Nanobody mutations against the selenium metabolism protein YedF

Target, YedF from Eubacteriales (possibly a single domain): MKEEKLKEVAIIESDNLVISITDDVLGGGDMELGKTLMKSYIYALTEVDPKPNTIIFINKGVFLATENSPVLESLKTLEDQGVEILSCGTCLNFYELKEKLMAGTVSNMYTIVEKLNKARNSIKI

Starting nanobody: QVQLVESGGGLVQAGGSLRLSCAASRSFKGVAAMGWYRQAPGKQRELVADIFVVGKIRYADSVKGRFTIARDNAKNTAYLQMNSLKPEDTAVYYCNAESDLYPNGELWGQGTQVTVSS

Predicted starting complex, target first:
Amino acid sequence: MKEEKLKEVAIIESDNLVISITDDVLGGGDMELGKTLMKSYIYALTEVDPKPNTIIFINKGVFLATENSPVLESLKTLEDQGVEILSCGTCLNFYELKEKLMAGTVSNMYTIVEKLNKARNSIKI
Amino acid sequence: QVQLVESGGGLVQAGGSLRLSCAASRSFKGVAAMGWYRQAPGKQRELVADIFVVGKIRYADSVKGRFTIARDNAKNTAYLQMNSLKPEDTAVYYCNAESDLYPNGELWGQGTQVTVSS
């Protein structure tokens, strides 16, 4: 009974979905459309199940988790829903955003690679 | 096991120059940025200068035009040339190296006293 419940929890955790977001614009086409699509994508994550276990921001993606980002409300909603949000610390430092992070926590490439490698499913946006 | 080796501090008269050096062990991989922070008595630690592996350089406004930072990537070493030193530059200067590869990927030197007499 207890061992079967632990196995059931482990199976649920093995469905670990990790999403990495490497730009603040969705796609390589039109920039204005890409900004709109990124906003829609992050909002849709708050509504659609299953939720990712972790969202990771890298490079220009870190802007999405900082002051004045149009997606901060949605990111805070995702955190309240149990989604872990990580931002590349070197990226935040490079863009002078470390003191402006408003959602999630600072991370590093070791942790990011570990999360992606342990993911059962990973999506790069 | 020492991962940052600092050198170059000391006492100098106003208007003089000093050169600081900071070397990270070659075993410390993925160094993304190196630089110096300083802390004067009773003040908070502040950025002086840093340099990213991709070439971006930042200077505090108070040292711009007087200090120059450079890096030798092959040696994992940064250099801070401090010219036209002022008494206000008196502080303990801490080397910092940041790697994006390790969970504990930030290293701090033990600090080097720089004293500028009038």

The site centred on a YedF helix bearing T90, N93 and F94, the adjoining loop residue E96, and a second patch at M109 and Y110. The nanobody's CDR2 faced the first patch, and CDR3 reached both. Numbering is sequential along each chain, without an antibody scheme. All structures and binding effects here came from computation, not experiment. Each mutant was compared with the parent sequence, the best design up to that point.

The first mutation was L to P at position 101, where the CDR3 leucine grazed YedF's M109 and Y110. It was predicted to weaken binding. No reliable pose emerged, perhaps because proline restricts the loop and removes a backbone hydrogen-bond donor.

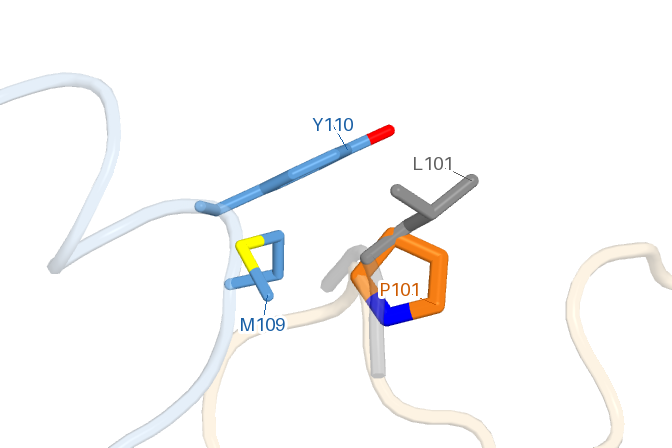
L to P at position 101 near YedF's M109 and Y110, with the old side chain gray, the new one orange and target residues blue. Each close-up shows one of several predicted models, with close polar atoms joined by dashes; the discussion ignores those that don't recur across predictions.

Next came F to Y at position 52, K to N at position 56 and P to L at position 103. F52 had rested against the target's N93 and F94, and P103 against its Y110. K56 had packed on F94, hydrogen-bonded to its backbone and formed a salt bridge with E96. The mutant was far inferior by the score. Its placement was uncertain, and no one mutation could be blamed.

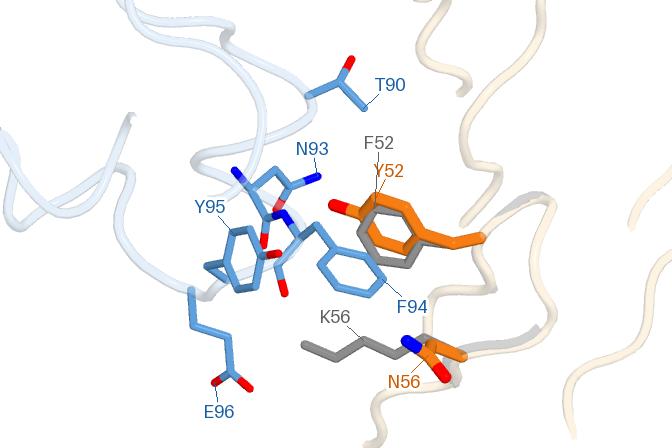
K to N at position 56 and F to Y at position 52, overlaid on the parent's pose near YedF's N93, F94 and E96.

R to S at position 58 replaced a CDR2 arginine that hydrogen-bonded to the side chain and backbone of YedF's N93 and lay against E96. Predicted binding diminished. The model could not dock this mutant with confidence; serine was probably too short to reach those partners.

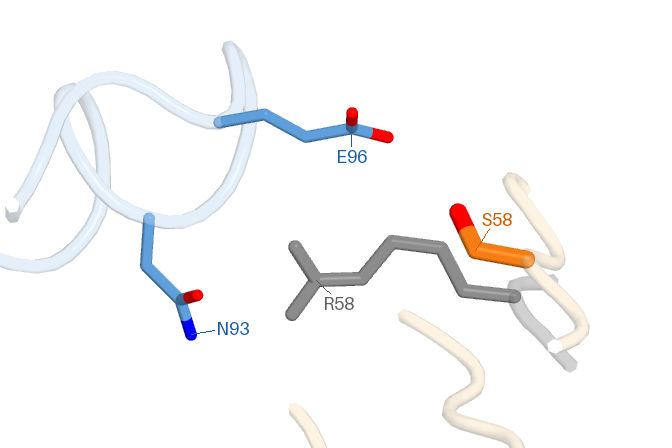
R to S at position 58 beside YedF's N93 and E96.

In CDR1, A to T at position 32 enlarged a residue that only brushed the target's T90. Predicted binding was essentially unchanged, and the parent sequence stayed. Threonine did pack against T90, but that apparently added little.

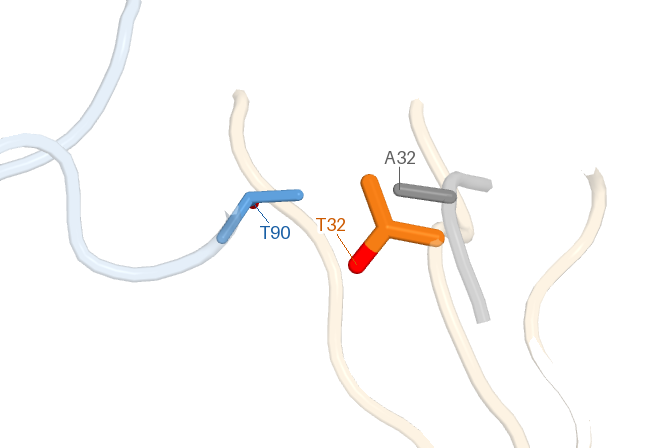
A to T at position 32 beside YedF's T90.

Another mutant combined A to L at position 32, D to L at position 100 and P to W at position 103. A32 had skimmed YedF's T90, D100 had shared a backbone hydrogen bond with M109, and P103 had leaned on Y110. By the score, it was inferior. No dependable pose was found, and the added bulk may have been hard to accommodate.

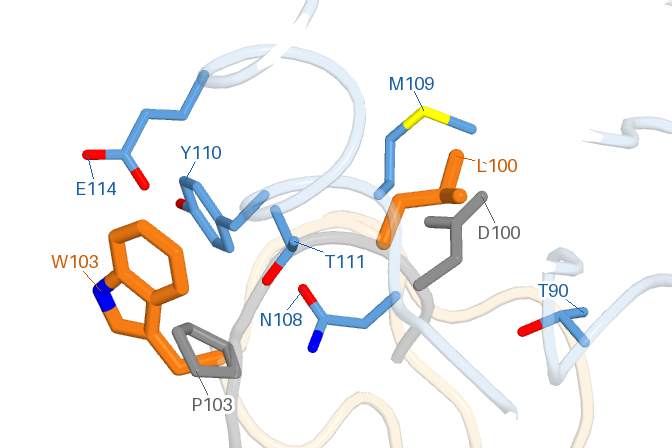
D to L at position 100 and P to W at position 103 near YedF's T90, M109 and Y110.

R to K at position 58 came with D to Y at position 100 and L to A at position 101. The old residues had bonded to the target's N93, bonded to M109 and grazed M109 and Y110, respectively. Together the mutations were predicted to weaken binding greatly. The binding mode was unresolved, leaving the cause open.

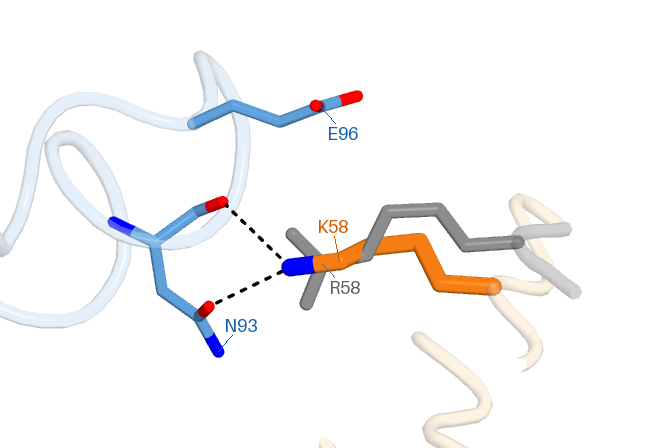
R to K at position 58 near YedF's N93 and E96.

K to Y at position 56 removed the lysine that engaged YedF's F94 and E96. This was predicted to diminish binding sharply. No trustworthy pose resulted, possibly because a rigid, neutral ring could not substitute for a flexible, positive side chain near E96.

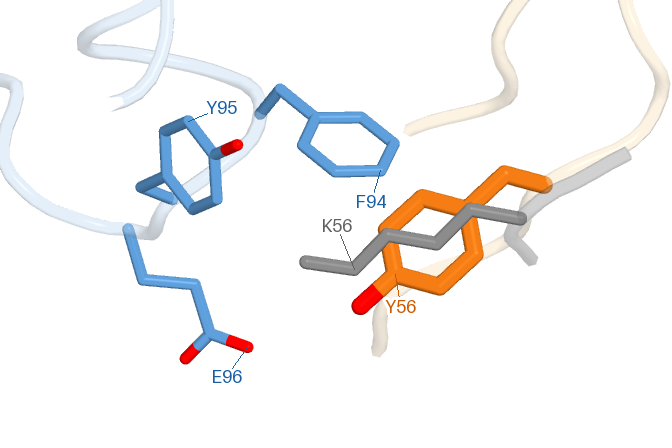
K to Y at position 56 near YedF's F94, Y95 and E96.

F to Y at position 52 was then tested alone, adding a hydroxyl to the ring that lay on the target's N93 and F94. The mutant was inferior by the score. Its orientation was uncertain, but the hydroxyl may have lacked room or a polar partner.

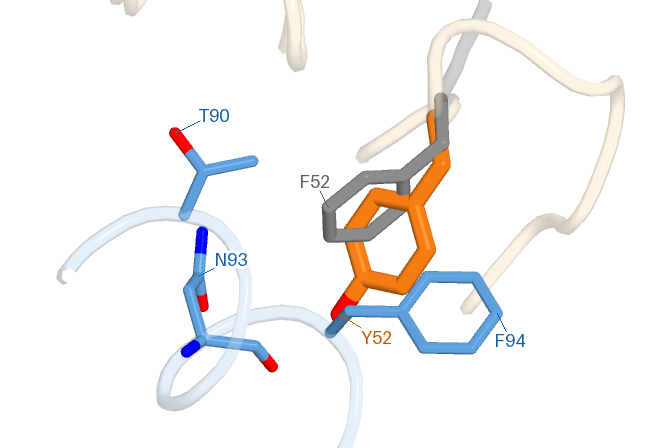
F to Y at position 52, overlaid on the parent's pose near YedF's T90, N93 and F94.

V to F at position 54 changed a CDR2 valine that scarcely reached YedF's F94. It was predicted to strengthen binding, and the mutant became the parent sequence. The new ring packed against F94, probably burying more nonpolar surface. CDR3 also gained contacts: L101 made a backbone hydrogen bond with the target's Y110, Y102 packed on Y110, and P103 met N108.

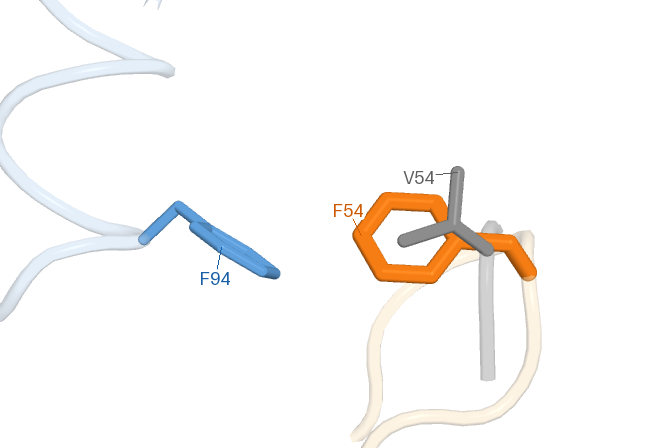
V to F at position 54 beside YedF's F94.

R to H at position 58, P to R at position 103 and N to E at position 104 followed together. R58 had bonded to the target's N93 and P103 had touched N108, while N104 had no lasting contact. Predicted binding weakened greatly. Without a credible pose, the contacts offered no explanation.

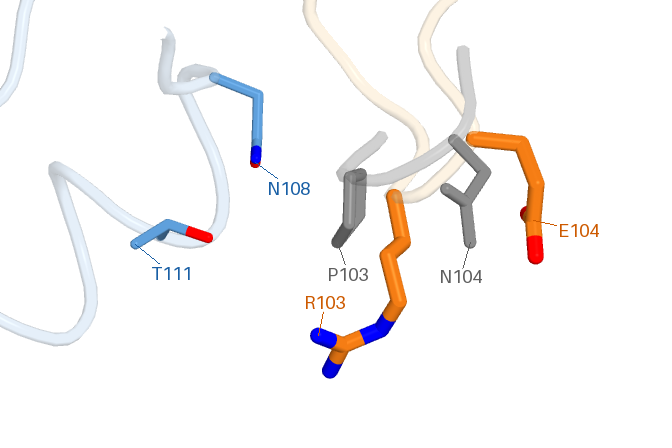
P to R at position 103 and N to E at position 104, overlaid on the parent's pose near YedF's N108 and T111.

On its own, P to R at position 103 replaced the proline resting on YedF's N108. The score ranked it inferior. Arginine made a salt bridge with E114, packed on Y110 and bonded to N108 through its backbone. Elsewhere, the binder's D100 gained a hydrogen bond to T90, K56 shifted from F94 to E96, and R58 lost both bonds to N93. The losses at the helix may have outweighed the gains.

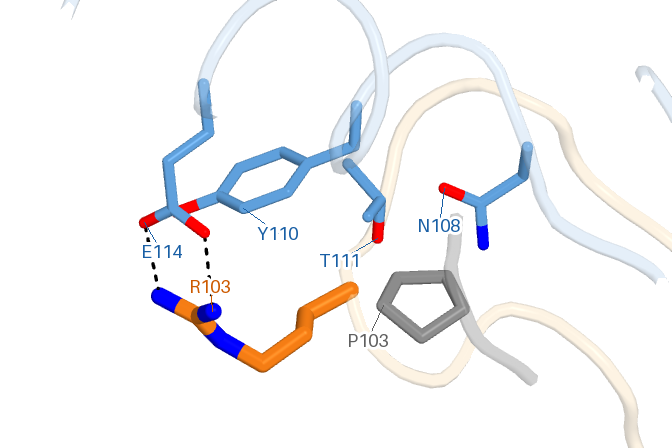
P to R at position 103 near YedF's N108, Y110 and E114.

The next mutant carried K to R at position 29, D to E at position 100 and P to R at position 103. K29 had no stable target contact, D100 touched YedF's T90 and M109, and P103 touched N108. The combination was predicted to diminish binding greatly. R29 stayed unengaged, E100 bonded to T90, M109 and Y110, and R103 paired with E114. However, R58 again lost its bonds to N93, and F52 left F94, suggesting that CDR3 gained contacts at the expense of CDR2.

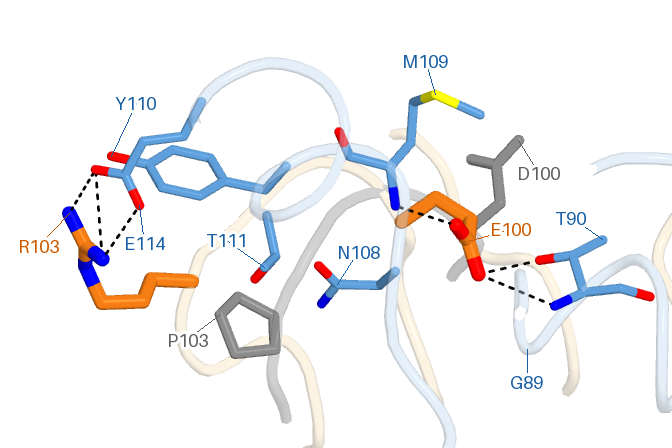
D to E at position 100 and P to R at position 103 near YedF's T90, M109, Y110 and E114.

A to V at position 33 altered a CDR1 residue in marginal contact with the target's N93. This mutant was superior by the score and became the parent sequence. Valine still only brushed N93, and R58 stopped packing on E96, so the contacts did not explain the gain.

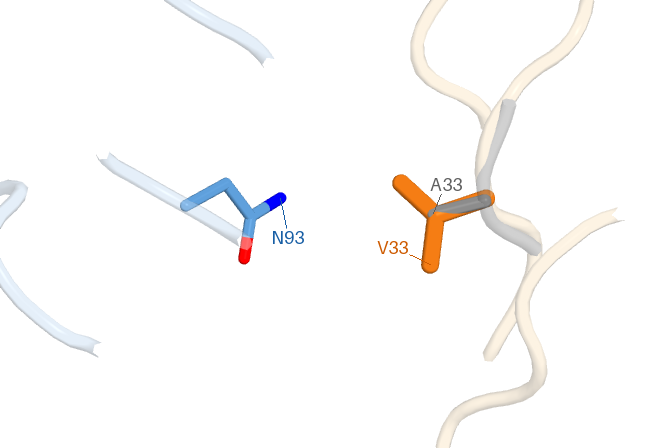
A to V at position 33 beside YedF's N93.

R to H at position 58 was then combined with E to L at position 98 and D to E at position 100. R58 and E98 had hydrogen-bonded to YedF's N93, E98 had also paired with the target's K98, and D100 had touched T90 and M109. The set was predicted to boost binding, and all three were carried forward. H58 bonded to the F94 backbone and packed on F94 and E96. L98 covered G89 and T90, while E100 bonded to T90 and the backbones of M109 and Y110. The binder's L101 lost its contacts, but A32 and V33 settled against the helix and framework Y37 bonded to N93. Closer helix packing may have helped, though no mutation could be credited alone.

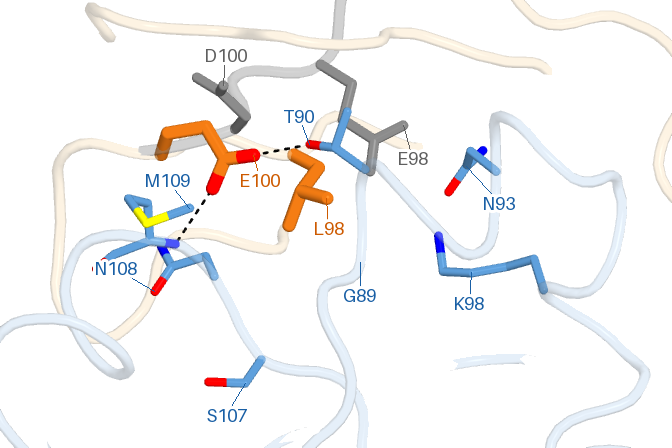
D to E at position 100 and E to L at position 98 near YedF's G89, T90, N93 and M109.

V to L at position 33 came with two reversions, F to V at position 54 and H to R at position 58. V33 had packed on the target's N93, F54 on F94, and H58 on F94 and E96. The result was far inferior by the score. L33 still met N93 and R58 bonded to it again, but V54 hardly reached F94. Framework Y37 lost N93 and E99, and R45 lost its salt bridge to E99. Reduced cover of F94 and the lost framework contacts plausibly both contributed.

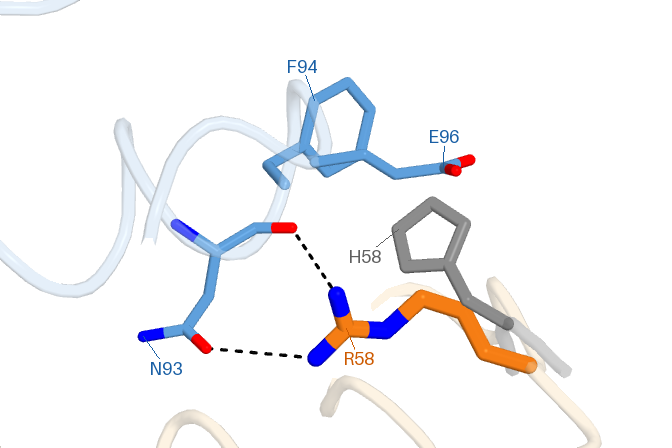
H to R at position 58 near YedF's N93, F94 and E96.

L to V at position 98 shortened the side chain lying on YedF's G89 and T90. It was predicted to weaken binding greatly. Valine made only glancing contacts with the target's T90, N93 and K98, and the binder's Y37 and D50 lost their bonds to N93. Leucine's reach probably let it fill the space beside G89, which has no side chain.

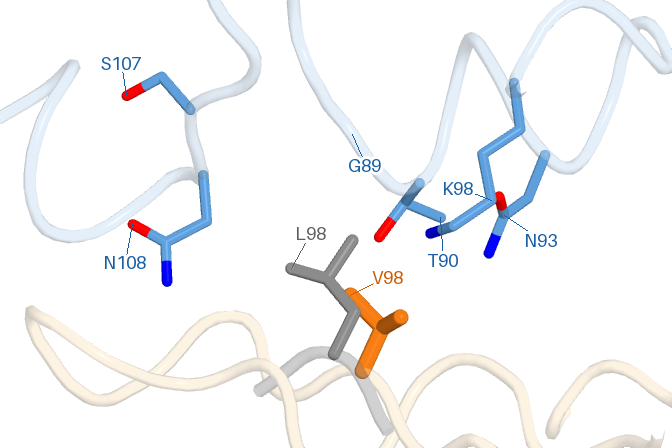
L to V at position 98 near YedF's G89, T90 and N93.

The best design overall carried V33, F54, H58, L98 and E100. It was far superior to the start by the score, with a confidently predicted interface.

Final nanobody: QVQLVESGGGLVQAGGSLRLSCAASRSFKGVAVMGWYRQAPGKQRELVADIFVFGKIHYADSVKGRFTIARDNAKNTAYLQMNSLKPEDTAVYYCNALSELYPNGELWGQGTQVTVSS

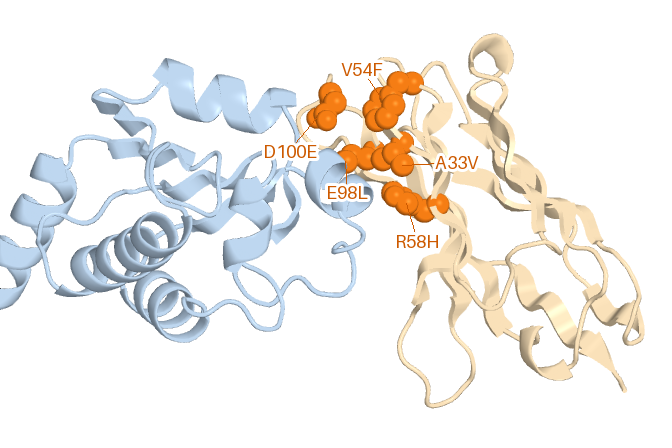
The final complex, with YedF pale blue, the nanobody pale orange and side chains differing from the start as orange spheres.

The predictions favored a binder that enclosed YedF's helix from G89 to F94. Around the target's F94, they preferred phenylalanine at positions 52 and 54 and lysine at 56. Valine suited position 33 beside N93, and leucine at 98 covered G89 and T90. H58 and E100 were favored in combination with L98, supplying hydrogen bonds to the target's backbone. In the final model, the binder's Y37 and D50 bonded to N93, while its R45 and E106 paired with YedF's E99 and K98. The predictions disfavored tyrosine at 52 or 56, serine at 58, valine at 98, proline at 101 and arginine at 103, where a new salt bridge came with lost contacts at the helix.